Our target is the mycoredoxin Mrx1, from the Terrabacteria group: MTNAALTMYTTSWCGYCFRLKTALKAQGIAYDEVDIEQDSAAADFVSSVNGGNRTVPTVKFADGSTMTNPSASEVKAKLTG

We start from this antibody Fv: VH: EVKLEESGGGLVQPGGSMKLSCAASGFSFSKYQMDWVRQSPEKGLEWVAEIQPKPRNYAIHYAESVKGRFTVSRDDSKSSVYLQMNSLRAEDTGIYYCSGVVFEYWGQGTLVTVSA VL: QVVLTQSPGIMSASPGEKVTITCSASSSVEKMYWFQQKPGTSPKLWIYSTDDLASGVPARFRGSGSGTSYSLTISRMEAEDAATYYCQQTHNYPVTFGGGTKLEIK

The two are predicted to dock like this:
């Protein structure tokens, strides 16, 4: 079952995504990953929360809120707050 | 283990040309941007050029100081990035690093000396 | 271009002292990156996205800031922390680095 509390929207070529994924994994923070180049609805969602831009990484939390290009520290603070 | 290895540096006279190479291994080279950064005692660290991967249409950006004189290129089949440097000036002297995945990985650098 | 001004240019600290290095940007950037470099070696990514420590970086390091004002702090200086530290922004082309802060152990 892939119902992690956190969804990260990425592309396969995104260096900042690589870095955020590495940091979250090192801290044991689970997430579902969605490649927006392979999922047009996900790309539309990312655009809708980024002023029309397909900016990655974009992180969506269980409460529906999002962060654009967050640090791992910002993600952790949201999850523990 | 990720490795980036620059080569091709050396001594060159002003106005001369030189081509640097950077061979990469240990990561998915073709997925990510590569950059050239140089370092000198006078100017410290100075970004030189960026080349994006194929999904970004190999888009290129240059520092203003090298635009028109330097050409960055990549060969994904060889996991290599190159810097062709023409019309070299004394100010181009420094250690040239290749860097990968948005400055996550750095090579050891290759020294370029432009001197009469 | 965004000019990054680091302060101080050079400093010394005794073991156990708190160290603060600042990086001031000429215009607002969203994130700051920090590199550590020791003589004869290439730069190493040390702090990314303003406040995330790179892998292997000791917990005594901290990054902070927003807008035009950013800092790197060492809570308790250790001899191995002696190095030159550079800030970097990648928000606007051209990518720019600060002039560096050389940190020495007393």
């Amino acid at each position: 079952m892939t119902n992690a509390a956190l969804t990260m929207y990425t592309t396969s070529w995104c260096g900042y995504c690589f870095r955020l994924k590495t940091a979250l994994k090192a801290q044991g923070i689970a997430y579902d990953e969605v490649d927006i180049e392979q999922d047009s609805a996900a790309a539309d969602f990312v655009s809708s929360v980024n002023g029309g831009n397909r900016t990655v990484p974009t992180v969506k939390f269980a409460d529906g809120s999002t962060m654009t290009n967050p640090s791992a520290s910002e993600v952790k603070a949201k999850l523990t707050g | 283990e990720v490795k980036l290895e620059e080569s091709g540096g050396g001594l060159v006279q002003p106005g001369g040309s030189m081509k640097l190479s950077c061979a990469a291994s240990g990561f998915s080279f073709s997925k990510y941007q590569m950059d050239w950064v140089r370092q000198s005692p006078e100017k410290g660290l100075e970004w030189v050029a960026e080349i994006q991967p194929k999904p970004r249409n190999y888009a290129i950006h240059y520092a203003e100081s090298v635009k028109g004189r330097f050409t960055v290129s990549r060969d994904d089949s060889k996991s290599s990035v190159y810097l062709q440097m023409n019309s070299l000036r004394a100010e181009d002297t420094g250690i040239y690093y290749c860097s990968g995945v948005v400055f996550e990985y750095w090579g050891q650098g290759t020294l370029v000396t432009v001197s009469a | 271009q965004v000019v990054l001004t680091q302060s101080p240019g050079i400093m010394s600290a005794s073991p156990g002292e708190k160290v603060t290095i600042t990086c001031s940007a000429s215009s607002s950037v969203e994130k700051m990156y920090w590199f550590q470099q020791k003589p004869g070696t290439s730069p190493k990514l040390w702090i990314y996205s303003t406040d995330d420590l790179a892998s292997g970086v000791p917990a005594r390091f901290r990054g902070s800031g927003s807008g035009t004002s950013y800092s790197l702090t060492i809570s308790r200086m250790e001899a191995e922390d002696a190095a030159t530290y550079y800030c970097q922004q990648t928000h606007n082309y051209p990518v720019t680095f600060g002039g560096g802060t050389k940190l020495e152990i007393k």

Binder residues carry HC or LC, for heavy or light chain, and are numbered sequentially along each chain; unprefixed residues are the target's. Nothing here is measured: every structure and every effect on binding is a model's prediction.

On one side of the site, the heavy chain covers Trp13, Cys14, Gly15 and Phe18. In the middle, both chains meet Tyr16 and Arg19 on a helix, with HC Glu104 forming a salt bridge to Arg19. On the other side, the light chain reaches a second helix and the loop leading into it, Ser71 through Glu74.

So here's the deal with our first variant, LC Thr90→Glu + LC His91→Glu: it is predicted to bind better than the start. In CDR-L3, LC Glu90 keeps the threonine's hydrogen bond to Tyr16, packs against that residue and adds a salt bridge to Arg19. LC 91 makes no lasting contact before or after, and HC Val102 loses Gly15. The new charge pair is the likely benefit, though the mutations arrive together. We carry both forward.

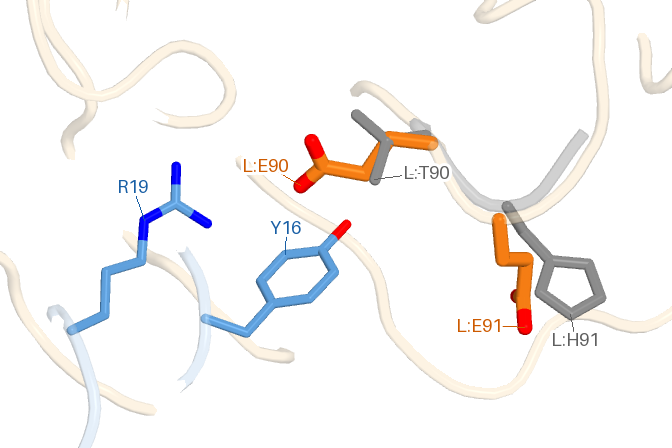
LC Thr90→Glu + LC His91→Glu near Tyr16 and Arg19, with old side chains gray, new ones orange and target residues blue. Dashes in these pictures mark polar contacts in a single prediction; the text counts only contacts that most of the models share.

Our note on HC Lys31→Phe + HC Glu104→Gln reads: lower predicted affinity. The CDR-H1 phenylalanine rests against Ser12 and Trp13, which the lysine only grazes. In CDR-H3, however, the neutral glutamine gives up the salt bridge and hardly reaches Arg19. That loss may outweigh the added packing.

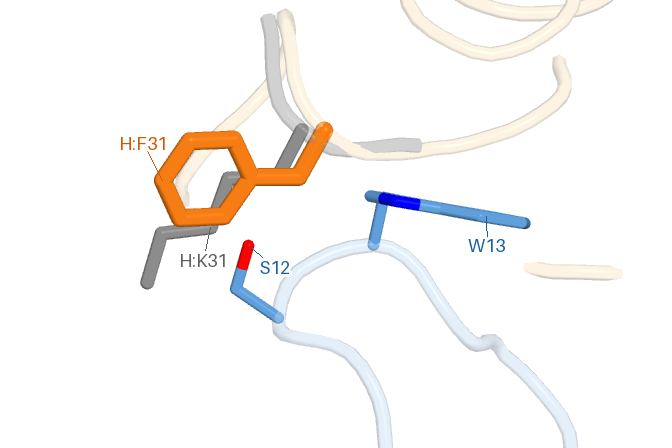
HC Lys31→Phe beside Ser12 and Trp13.

Built from the best design so far, HC Val101→Thr is predicted to be much the weaker binder. This CDR-H3 valine lies against Phe18, and with threonine the complex cannot be placed reliably. The two side chains have similar shapes, so a hydroxyl is plausibly unwelcome against that hydrophobic ring.

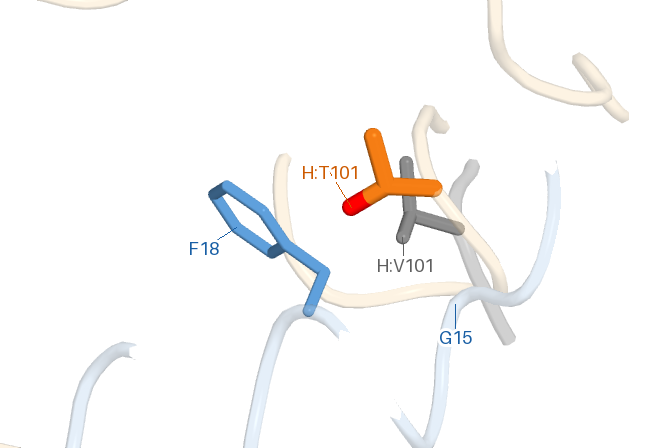
HC Val101→Thr with Gly15 and Phe18.

Here's the story with LC Tyr48→Phe + LC Ser49→Asp: it is expected to bind worse. The framework ring at LC 48 stays on Arg19 and adds Ala23, LC 49 in CDR-L2 stays on Ser71, and HC Lys31 picks up Ser12. These contacts don't explain the decline.

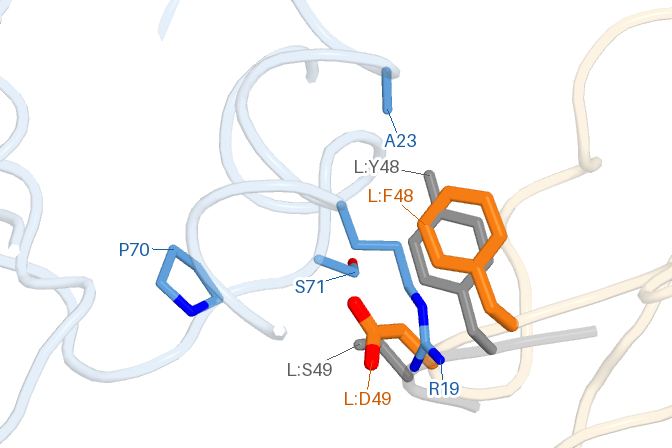
LC Tyr48→Phe + LC Ser49→Asp among Arg19, Ala23, Pro70 and Ser71.

For HC Glu104→Phe + LC Lys31→Tyr, the verdict is sharply reduced predicted affinity. Two salt bridges go at once, HC Glu104's to Arg19 and, in CDR-L1, LC Lys31's to Glu74. No dependable structure emerges, and this pair alone cannot tell us which mutation is responsible.

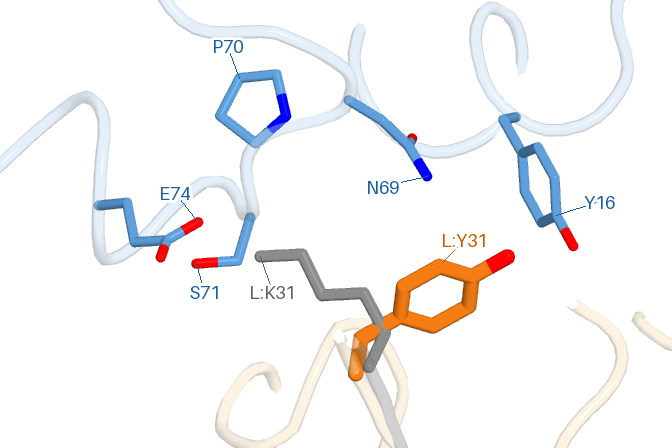
LC Lys31→Tyr, laid onto the earlier design's pose, near Tyr16, Asn69, Ser71 and Glu74.

Set against the best design so far, LC Lys31→Tyr + LC Glu90→Thr is modelled as far weaker. Again we remove charged partners for both Glu74 and Arg19, and again the binding geometry is uncertain. The shared tyrosine is a suspect, but we have also undone part of our earlier improvement.

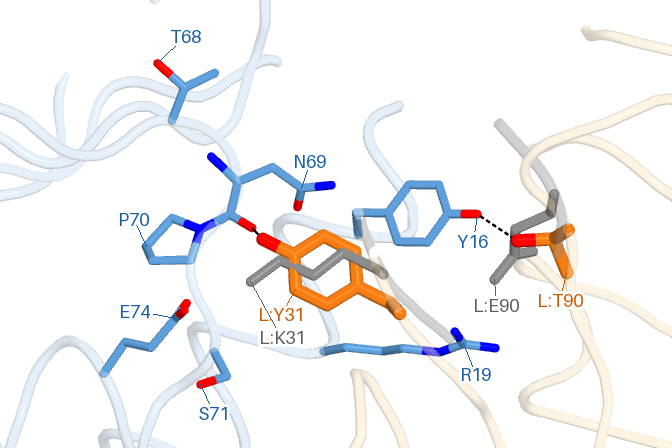
LC Lys31→Tyr + LC Glu90→Thr with Tyr16, Arg19 and Glu74.

What about LC Tyr33→Arg? It is predicted to bind worse. The CDR-L1 tyrosine only brushes Tyr16 and Arg19, and the arginine brushes just Tyr16. The larger changes lie nearby: although HC Val102 regains Gly15, Arg19 loses both its hydrogen bond to the HC Val102 backbone and its salt bridge to LC Glu90. Another positive charge probably unsettles Arg19.

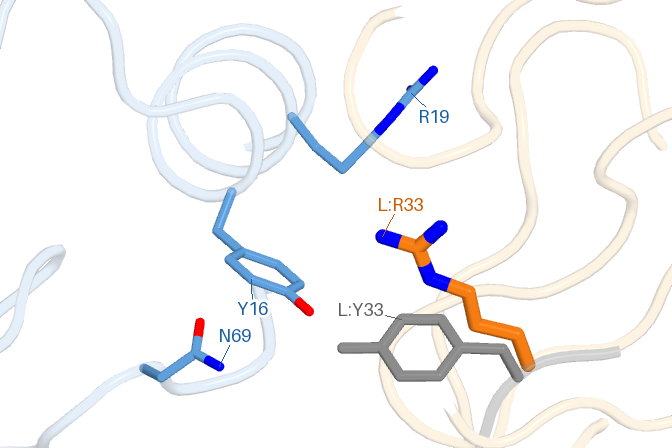
LC Tyr33→Arg near Tyr16, Arg19 and Asn69.

We can label HC Arg56→Ala affinity-neutral in the prediction. Alanine at this CDR-H2 position still meets Trp13, and HC Lys31 joins it there, so the long, charged side chain seems dispensable. With no gain, we keep the arginine.

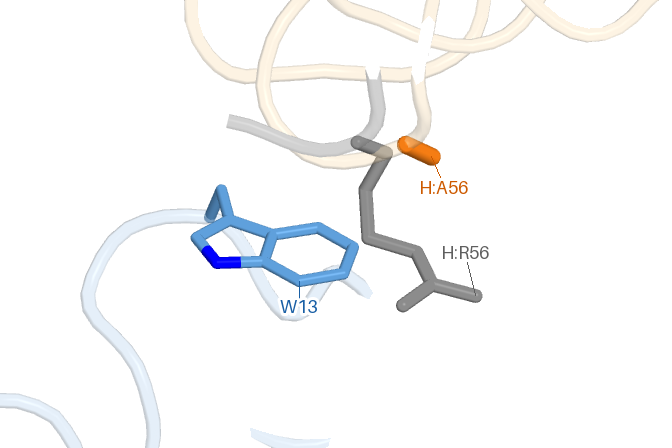
HC Arg56→Ala beside Trp13.

Made from the best design so far, HC Glu104→Gly is computed to be the weaker binder by a wide margin. The salt bridge to Arg19 goes, and no trustworthy arrangement is found. Glycine offers no side chain in exchange and may also loosen CDR-H3.

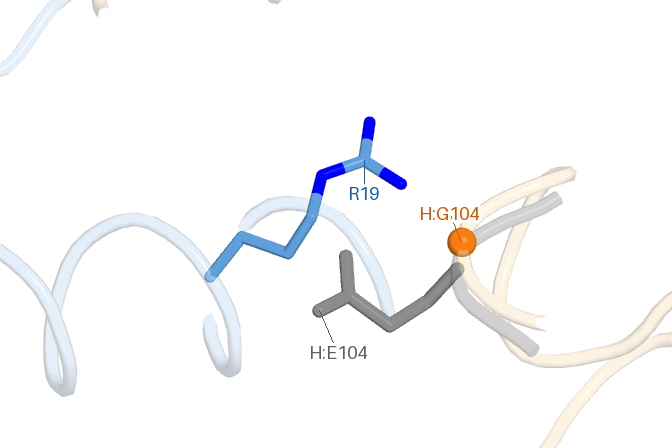
HC Glu104→Gly beside Arg19.

Here's the deal with LC Lys31→Arg + LC Tyr33→Phe: it is predicted to bind far worse. Both look conservative, but one reshapes the charge facing Glu74 and the other removes a hydroxyl near Tyr16 and Arg19. Either could matter, and the modelled complex is too uncertain to show which.

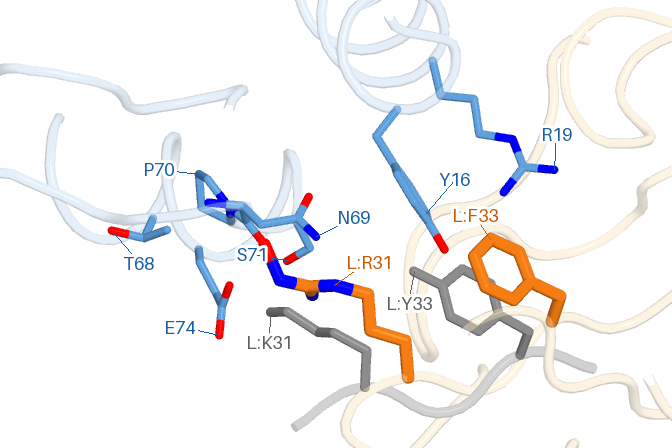
LC Lys31→Arg + LC Tyr33→Phe with Tyr16, Arg19 and Glu74.

The note on HC Tyr105→Gly is reduced predicted affinity. This CDR-H3 tyrosine only skims Phe18; glycine holds no contact, while HC Glu104 now leans on Phe18. Since so little direct contact is lost, the ring may help support the loop.

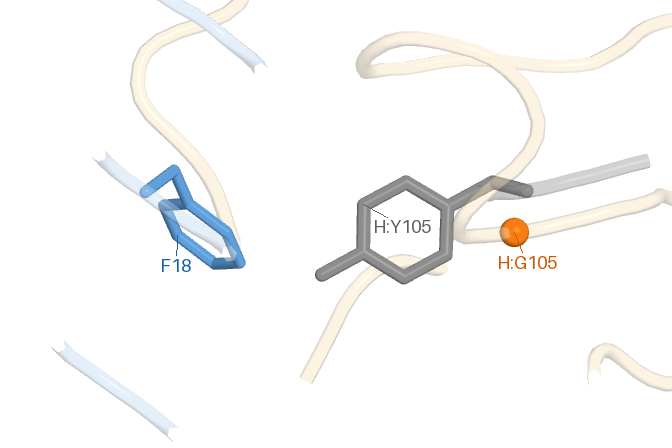
HC Tyr105→Gly beside Phe18.

Compared with the best design so far, HC Arg56→Gln is the weaker binder in the model. Glutamine sits against Trp13 just as arginine and alanine do, so the contacts leave this one unexplained.

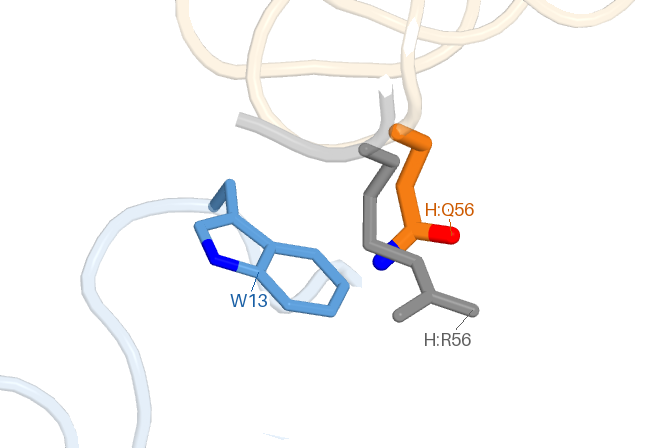
HC Arg56→Gln beside Trp13.

Now take HC Glu104→Phe by itself: it is predicted to bind better, and we keep it. The salt bridge gives way to a ring packed against Phe18 and Arg19. HC Val102 adds packing with Gly15 and Arg19, and LC Tyr33 gains a hydrogen bond to Arg19. With LC Glu90 still supplying a countercharge, aromatic packing apparently more than repays the lost bridge, as glutamine and glycine cannot. This also points to LC Lys31→Tyr as the trouble when the two were paired.

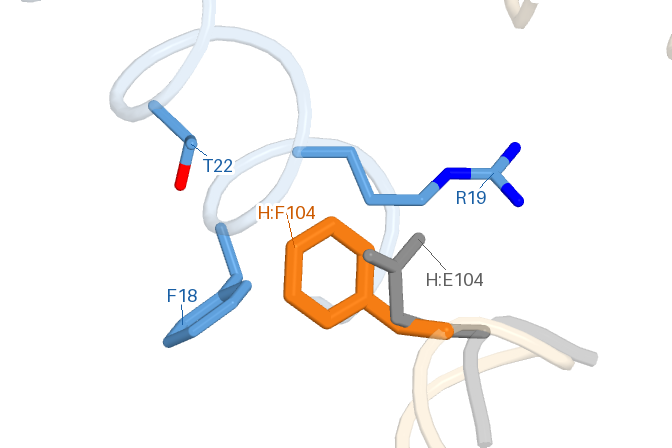
HC Glu104→Phe with Phe18, Arg19 and Thr22.

For HC Tyr32→Phe, the verdict is essentially unchanged predicted affinity. Either ring in CDR-H1 spans Trp13, Cys14, Gly15 and Phe18, suggesting that the hydroxyl adds little. The tyrosine stays.

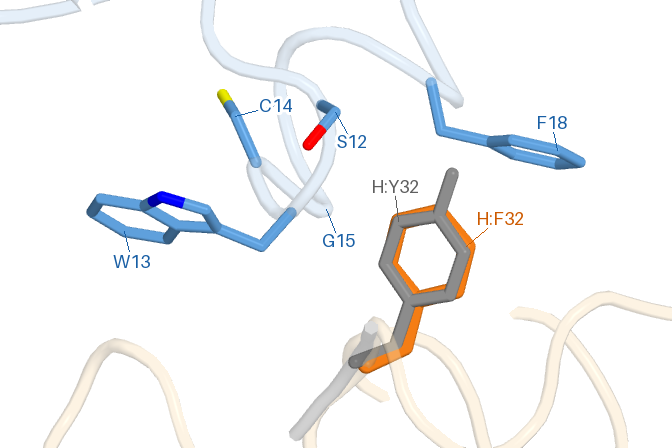
HC Tyr32→Phe with Trp13, Cys14, Gly15 and Phe18.

Also built from the best design so far, HC Tyr32→Asn is expected to be much weaker. Of the ring's broad footprint, only a glancing touch on Trp13 survives. HC Lys31 gains Ser12 and Trp13, but HC Val102 loses its packing on Arg19. A small polar side chain seems unable to cover this largely nonpolar patch.

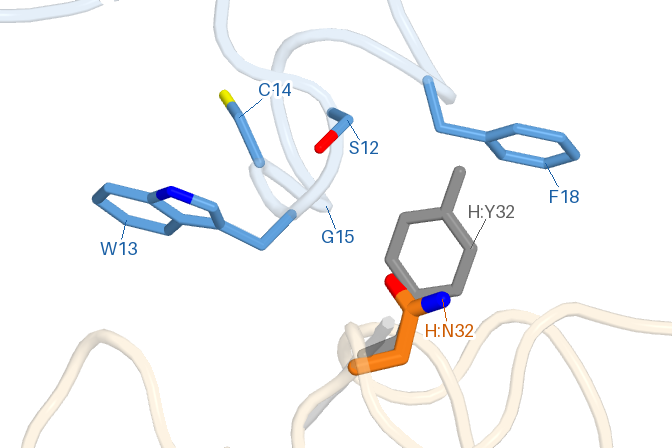
HC Tyr32→Asn with Ser12 through Gly15 and Phe18.

Here's the story with LC Asp51→Trp: it is predicted to bind better. In CDR-L2, the aspartate's hydrogen bond to Ser71 is traded for an indole lying across Ser71, Ser73 and Glu74. Elsewhere, HC Lys31 gains Trp13 and LC Glu90 stops packing against Tyr16. Broader coverage probably helps, as may removing a negative charge near Glu74. We carry this forward.

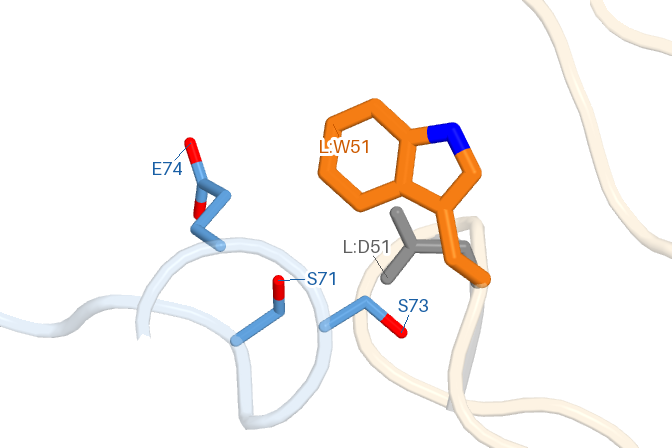
LC Asp51→Trp with Ser71, Ser73 and Glu74.

Our note on HC Tyr32→Phe + HC Tyr105→Thr reads: greatly reduced predicted affinity. HC Phe32 keeps the tyrosine's contacts, but HC Tyr105 by now rests on Phe18, and threonine loses that contact. Since HC Tyr32→Phe was neutral earlier, suspicion falls on the threonine, though it is not tested alone.

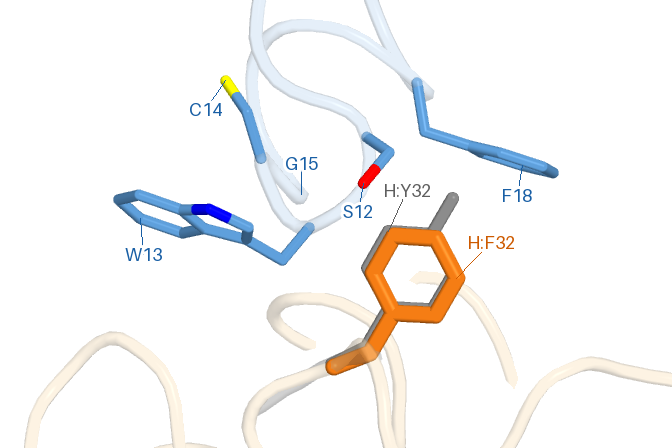
HC Tyr32→Phe near Ser12 through Gly15 and Phe18.

Against the best design so far, HC Tyr32→Val is modelled as by far the weaker binder. The ring spanning Trp13 to Phe18 is gone, and no convincing bound structure results. Being hydrophobic is apparently not enough; the position seems to need a broad, flat side chain.

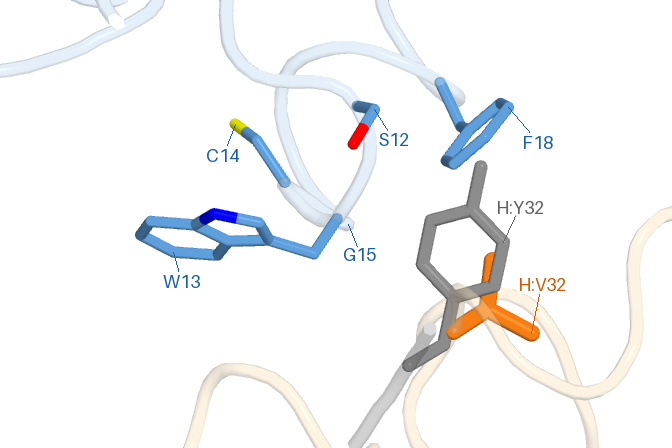
HC Tyr32→Val with Trp13, Cys14, Gly15 and Phe18.

The best design overall therefore carries HC Glu104→Phe + LC Asp51→Trp + LC Thr90→Glu + LC His91→Glu. It is predicted to bind far better than the start, with a confidently modelled interface.

Here is its sequence: VH: EVKLEESGGGLVQPGGSMKLSCAASGFSFSKYQMDWVRQSPEKGLEWVAEIQPKPRNYAIHYAESVKGRFTVSRDDSKSSVYLQMNSLRAEDTGIYYCSGVVFFYWGQGTLVTVSA VL: QVVLTQSPGIMSASPGEKVTITCSASSSVEKMYWFQQKPGTSPKLWIYSTWDLASGVPARFRGSGSGTSYSLTISRMEAEDAATYYCQQEENYPVTFGGGTKLEIK

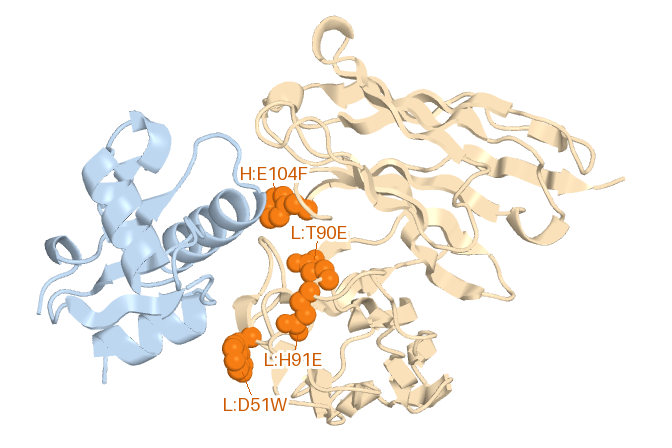
The final complex, with the target pale blue, the binder pale orange and side chains that differ from the start as orange spheres.

So what does Mrx1 want from a binder? Over Trp13 and Phe18, the predictions favor aromatic rings at HC 32, HC 104 and HC 105, with nonpolar valine at HC 101. Around Arg19, they favor a countercharge from LC Glu90, hydrogen bonds from LC Tyr33 and the HC Val102 backbone, and packing from HC Phe104 and LC Tyr48. Along Ser71 to Glu74, they favor tryptophan at LC 51, alongside the retained LC Lys31 salt bridge and the hydrogen bonds of LC Asp52, which is never varied. They argue against shrinking those heavy-chain rings, making HC 101 polar or putting a positive charge at LC 33 beside Arg19, and, less directly, against replacing the lysine that meets Glu74.